# Redesigning an antibody Fv against a tetratricopeptide repeat protein

The target is a tetratricopeptide repeat protein from Muribaculaceae: MSIPSHILNLIENNAVDEAIVSLDRFIEESGDSAEAYFQRGKLHWQAGHRREAINDYHRAVDIDSASPAREALRLSMSIMNFYNTDLYNP

The starting Fv, with its heavy (HC) and light (LC) chains each numbered sequentially: VH: QVQLVQSGGGLVQPGGSLRVSCAASGFTLSDYDMDWVRQAPGKGFEWVGRSENILEGYTTEYAASVRGRFTISRHTSEDLLYLELNTVKTEDTAVYFCARLTLRLSPKGLLTLITDIWGQGTMVTVSS VL: DIQMTQSPSSVSASVGDRVIITCRASQGILYMVAWYQQKPGRAPRLLIYDASNLQSGVPSRFSGRGSGTEFTLTINSLQPEDFATYYCQQVYREQHTFGGGTKVEIK

In silico complex, binder last:
């Protein structure tokens, strides 16, 4: 299922919070979409929601192993591990 | 042993201000993201806000119900967490808890959070 | 915000009973649910994280299951110390929201 053009416009115009809310609704109504998870992951990352971003990238890769979310996941996990060196596996 | 010890609180009039404090015992508070959560008498829990750890610069986030009125801060040299309640309303009457967040990587590769340590709670009563 | 609807609001039970508490999320939250026990005047105690994982030091009579939007906490063979209020919490989004609670009372 392709992302609707009105959501793509929100992303292009950097309306981060509105785009996330619109993608939430789109995913709930239309089901899983690797592209939708990838785009929502990027928006979460931009908003400083690192955990949510990583989880969306992981969901995108689970759906489509060739998704660009694969590289995004590797990079974002590297950063998350830096901020959480002593905490993530006590 | 690992625990969170809270202090402050008490009675305050509507429109007033009050500070509650949270200190770690057995671990370094600045290494952890920390939540404030409140519970009105006889009610459930409401998330109040979060202070991210020192590597994140102690950045903060707030629930809409308190944004602009409450401030979360950290004492840089004493390793303390504060919640400052300003312009308080009667609906702010609650027990306030500080809580430690621990990030986990699940076996399926997802990041989850555990709220593993809670302070004992601090009562704030807003009454005229 | 993700709403967590918890049921029942209370249950009367006897020692040895099996108690089941249900929590429903307003949208899919994967398995990112925690369960807490709270006794009057005390802080909550974490029982279950990630829907089904038992926290260290919690008796095995507590169990959790669920994913997506439906989650349960089960107390198998209720003990006297289990009379308390139980809460679910979603940890899927940054603004963690809680269920309304289930008070487990002695019959």

All structures and outcomes here come from computed predictions of the interface, not from measurements.

## Step 1: Alanine at HC 55

Q: What does alanine in place of HC Leu55, in CDR-H2, do?

A: It ranks far worse. Leucine rests against target Tyr83, and the shortened variant cannot be placed reliably. That contact alone does not explain so large a setback.

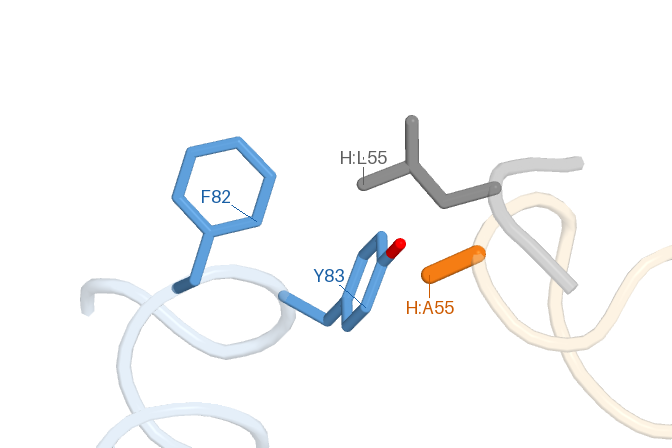
Alanine (orange) in place of HC Leu55 (gray), with target Phe82 and Tyr83 (blue). Throughout, dashed lines are the polar contacts of just the one model drawn; the text counts only contacts that most of the models share.

## Step 2: Asparagine at HC 110, threonine at LC 93 and 94

Q: What about asparagine in place of HC Leu110 in CDR-H3, with threonines in place of LC Arg93 and Glu94 in CDR-L3?

A: The trio comes out far behind in the prediction, with no dependable binding mode. Beforehand, the leucine lies against target Asn55 and His58, the arginine forms a salt bridge with target Asp24, and the glutamate has a backbone hydrogen bond with target Glu52.

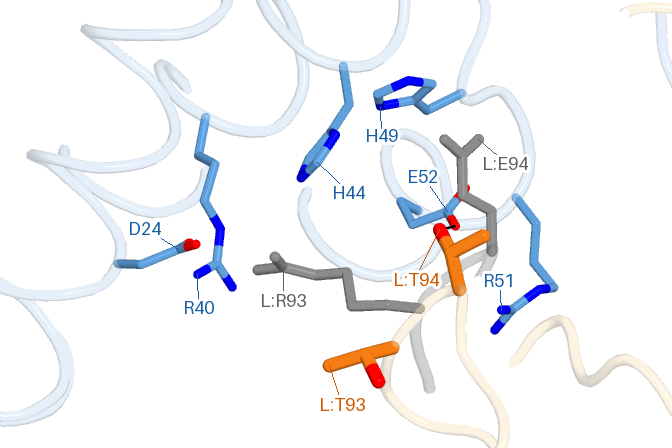
Threonines in place of LC Arg93 and Glu94, with target Asp24, Arg40 and Glu52.

## Step 3: Asparagine at LC 27

Q: How does asparagine in place of LC Gln27, in CDR-L1, fare?

A: It is predicted to diminish binding sharply. Glutamine leans on target Glu28, while the variant has no settled position. The same amide on a shorter side chain may lack the reach.

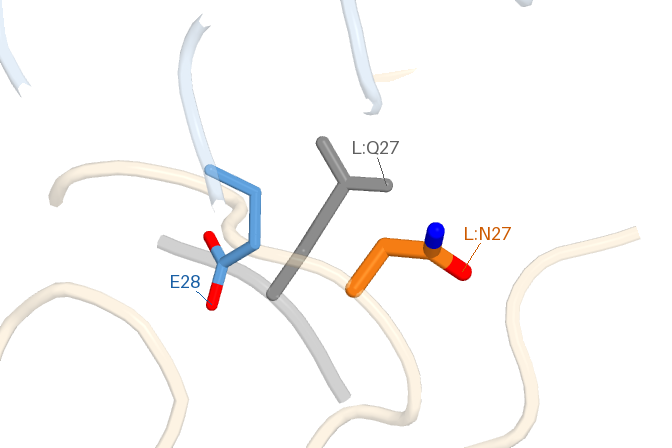
Asparagine in place of LC Gln27, with target Glu28.

## Step 4: Glycine at LC 27

Q: And glycine in place of LC Gln27?

A: This ranks worse. Glycine only grazes target Glu28, and a backbone hydrogen bond to target His58 shifts from HC Lys108 to HC Gly109. Reach again seems useful, though the contacts leave unclear why glycine costs less than asparagine.

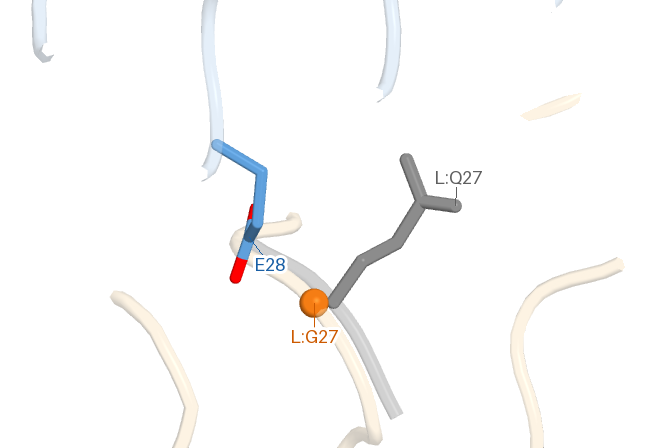
Glycine in place of LC Gln27, with target Glu28.

## Step 5: Arginine at HC 103, isoleucine at HC 105, phenylalanine at HC 111

Q: What if CDR-H3 takes arginine in place of HC Leu103, isoleucine in place of HC Leu105 and phenylalanine in place of HC Leu111?

A: The set is expected to hurt badly, leaving the complex uncertain. HC Leu103 and Leu111 both nestle against target Arg51 and Met80, while HC Leu105 skims target Met77 and Tyr88. Charge repulsion or crowding could be responsible.

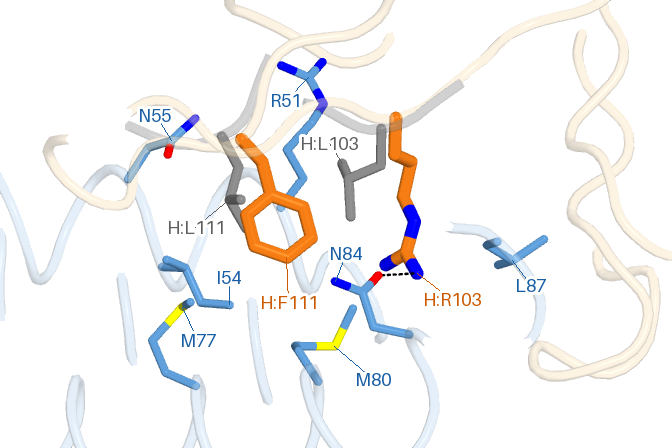
Arginine and phenylalanine in place of HC Leu103 and Leu111, with target Arg51 and Met80.

## Step 6: Asparagine at LC 27, threonine at LC 92, tyrosine at LC 94

Q: What follows from asparagine in place of LC Gln27, threonine in place of LC Tyr92 and tyrosine in place of LC Glu94?

A: The design ranks far worse. LC Tyr92 originally hydrogen-bonds to target Arg40, but no new contacts can be trusted. The asparagine already hurts alone, so the CDR-L3 replacements cannot be judged separately.

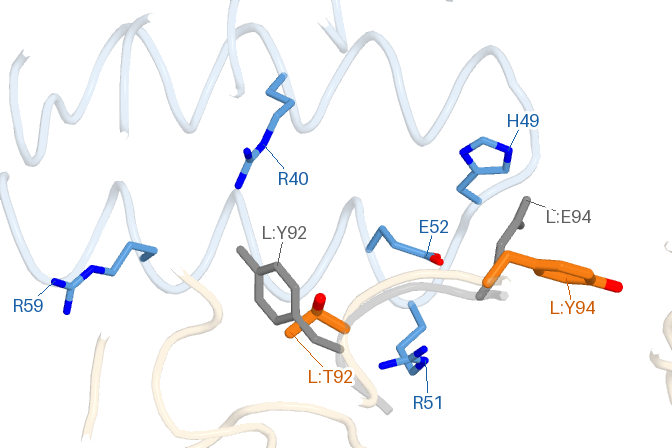
Threonine and tyrosine in place of LC Tyr92 and Glu94, with target Arg40 and Glu52.

## Step 7: Leucine at LC 28

Q: What happens with leucine in place of LC Gly28, in CDR-L1?

A: Predicted binding diminishes greatly. Glycine makes a backbone hydrogen bond to target Glu28, whereas the variant finds no convincing fit. A bulky side chain may crowd or reshape the loop.

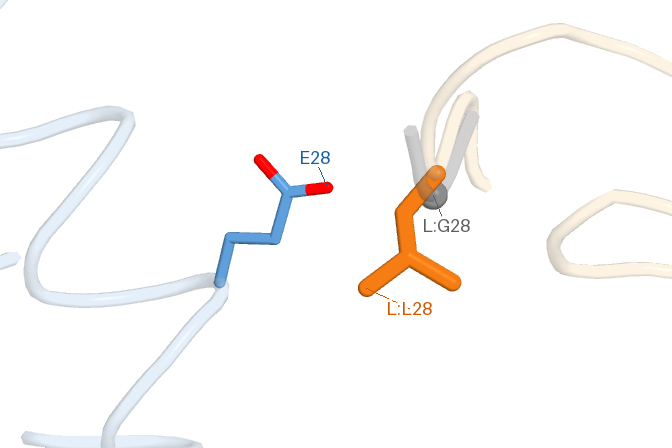
Leucine in place of LC Gly28, with target Glu28.

## Step 8: Arginine at HC 111, tryptophan at LC 30, proline at LC 94

Q: How about arginine in place of HC Leu111, tryptophan in place of LC Leu30 and proline in place of LC Glu94?

A: These fall far behind in the prediction, without a reliable placement. LC Leu30 only brushes target Arg59, but HC Leu111 sits against target Arg51, Ile54 and Met80, probably a poor home for positive charge. Proline might also disturb the backbone bond to target Glu52.

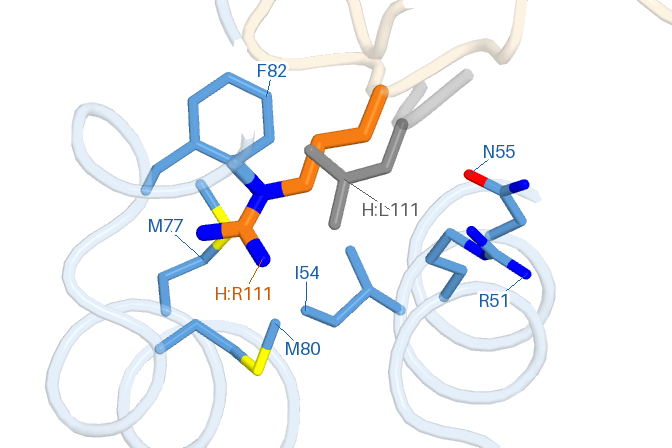
Arginine in place of HC Leu111, with target Arg51, Ile54 and Met80.

## Step 9: Isoleucine at HC 102

Q: What does isoleucine in place of HC Thr102, in CDR-H3, do?

A: It ranks better and enters the working design. Neither residue touches the target consistently, but HC Leu111 now also meets target Leu87. The nonpolar side chain may act indirectly by adjusting the loop.

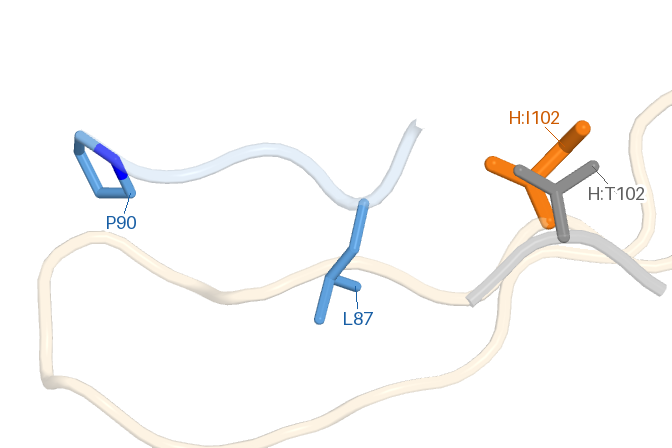
Isoleucine in place of HC Thr102, with target Leu87 and Pro90.

## Step 10: Histidine at HC 110, glutamate at HC 111, aspartate at LC 93

Q: What comes of histidine in place of HC Leu110, glutamate in place of HC Leu111 and aspartate in place of LC Arg93?

A: They are expected to hurt severely, and no credible complex emerges. Polar groups may spoil the leucines' packing around target His58 and Met80, while aspartate could repel target Asp24, the arginine's former partner.

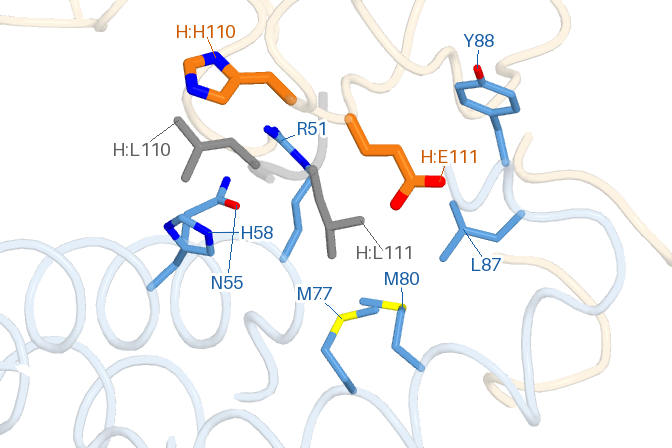
Histidine and glutamate in place of HC Leu110 and Leu111, overlaid on the working design's pose, with target Arg51, His58 and Met80.

## Step 11: Alanine at HC 55, phenylalanine at HC 111, aspartate at LC 94

Q: How do alanine in place of HC Leu55, phenylalanine in place of HC Leu111 and aspartate in place of LC Glu94 combine?

A: The result ranks far worse. The old residues contact target Tyr83, Met80 and Glu52 respectively; the new arrangement is unresolved. The alanine hurts alone in step 1, so the others' share is unclear.

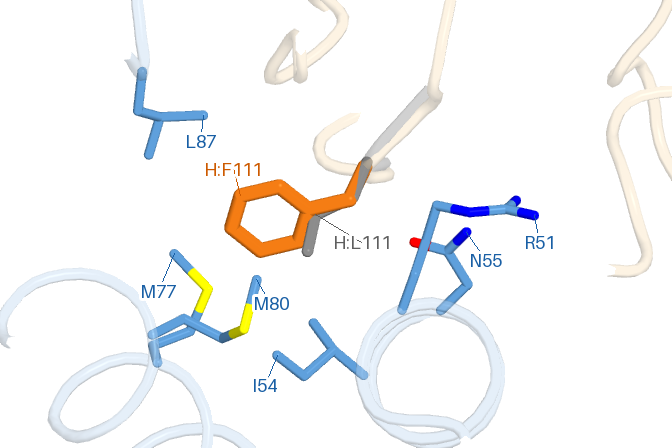
Phenylalanine in place of HC Leu111, with target Arg51, Ile54 and Met80.

## Step 12: Alanine at HC 55, aspartate at LC 30, threonine at LC 91

Q: What about alanine in place of HC Leu55, aspartate in place of LC Leu30 in CDR-L1 and threonine in place of LC Val91 in CDR-L3?

A: The combination comes out ahead in the prediction, and all three join the working design. Aspartate turns packing against target Arg59 into a salt bridge. Alanine still meets target Tyr83, and threonine keeps the backbone bond to target Arg51. Elsewhere, HC Glu52 pairs with target Arg50, and LC Glu94 reaches target His49. The new charge pairs may offset any cost of the alanine, though no replacement earns sole credit.

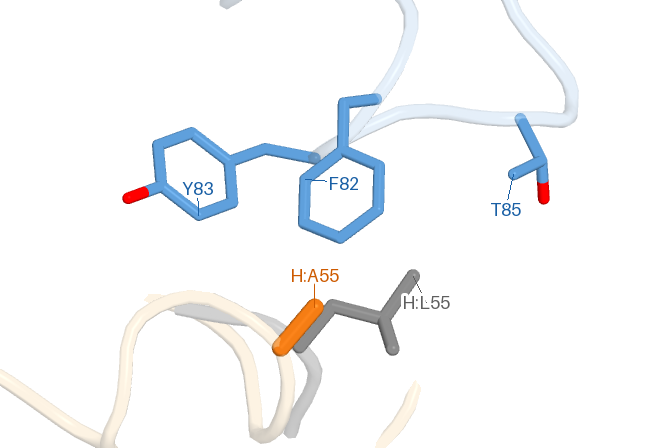
Alanine in place of HC Leu55, with target Phe82, Tyr83 and Thr85.

## Step 13: Serine at HC 108, aspartate at LC 94

Q: What is the effect of serine in place of HC Lys108, in CDR-H3, with aspartate in place of LC Glu94?

A: The pair is predicted to boost binding, and both are kept. Serine, like lysine, hardly reaches target His58. Aspartate gives up target His49 but retains a salt bridge with target Arg51 and the backbone bond to target Glu52. LC Arg93 gains a salt bridge to that glutamate, perhaps easing repulsion between the acids.

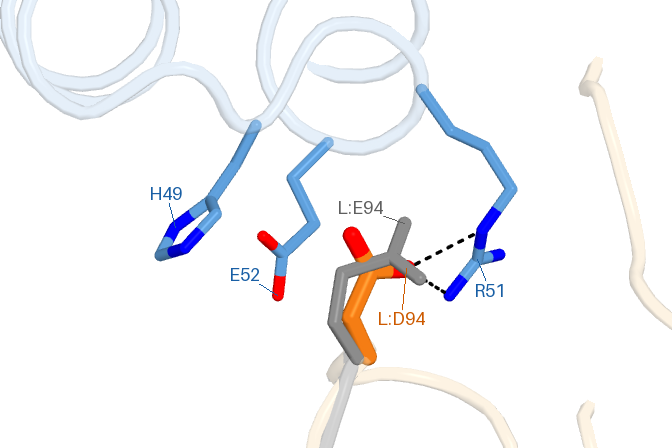
Aspartate in place of LC Glu94, with target His49, Arg51 and Glu52.

## Step 14: Serine at HC 112, histidine at LC 30

Q: How do serine in place of HC Thr112, in CDR-H3, and histidine in place of LC Asp30 fare?

A: They rank worse. Serine, like threonine, just brushes target Arg51. Histidine trades the salt bridge with target Arg59 for a hydrogen bond and packing, and framework HC Glu61 loses its hydrogen bond to target His49. The missing negative charge plausibly contributes.

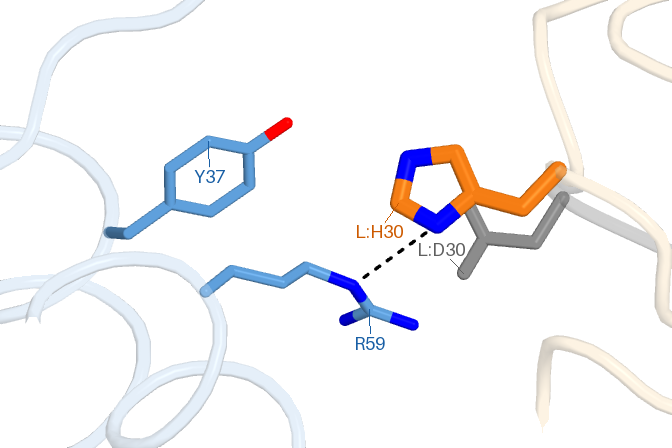
Histidine in place of LC Asp30, with target Tyr37 and Arg59.

## Step 15: Isoleucine at HC 105

Q: What does isoleucine in place of HC Leu105 do alone?

A: It ranks about level and is not kept. Isoleucine holds leucine's contact with target Leu87 and adds target Tyr88, while HC Leu111 exchanges target Leu87 for Met77. These shifts may cancel.

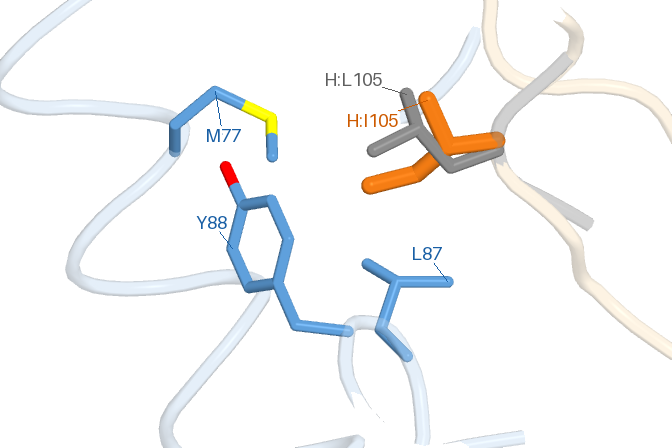
Isoleucine in place of HC Leu105, with target Met77, Leu87 and Tyr88.

## What this target wants from a binder

The best design ranks far better than the start and carries HC Ala55, Ile102 and Ser108 with LC Asp30, Thr91 and Asp94: VH: QVQLVQSGGGLVQPGGSLRVSCAASGFTLSDYDMDWVRQAPGKGFEWVGRSENIAEGYTTEYAASVRGRFTISRHTSEDLLYLELNTVKTEDTAVYFCARLILRLSPSGLLTLITDIWGQGTMVTVSS VL: DIQMTQSPSSVSASVGDRVIITCRASQGIDYMVAWYQQKPGRAPRLLIYDASNLQSGVPSRFSGRGSGTEFTLTINSLQPEDFATYYCQQTYRDQHTFGGGTKVEIK

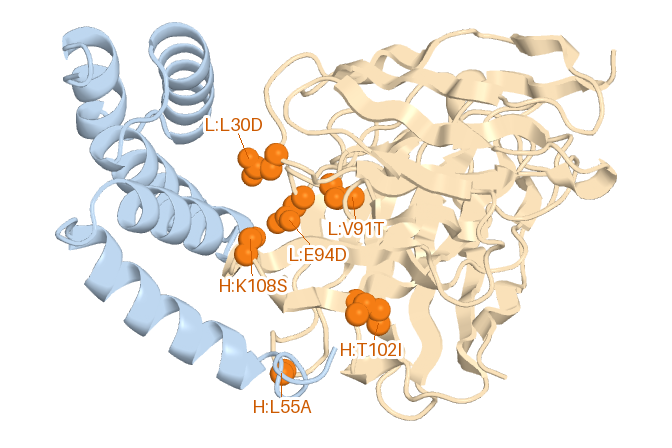
The final complex, with the target pale blue, the binder pale orange and replaced side chains as orange spheres.

The predictions favor a nonpolar CDR-H3, with leucines at HC 103, 110, 111 and 113 covering the patch around target Arg51, Asn55 and Met80, and isoleucine at HC 102. HC 105 accepts leucine or isoleucine.

Around that patch, they favor complementary charges: HC Glu56, LC Asp30 and LC Asp94 face target Arg50, Arg59 and Arg51 respectively, while LC Arg93 pairs with target Asp24 and Glu52. LC Tyr92 supplies a hydrogen bond to target Arg40.

They disfavor shortening LC Gln27, putting leucine at LC 28 and introducing HC Ala55 alone. Charged or aromatic residues at HC 111 also look risky, although that evidence comes only from combined replacements.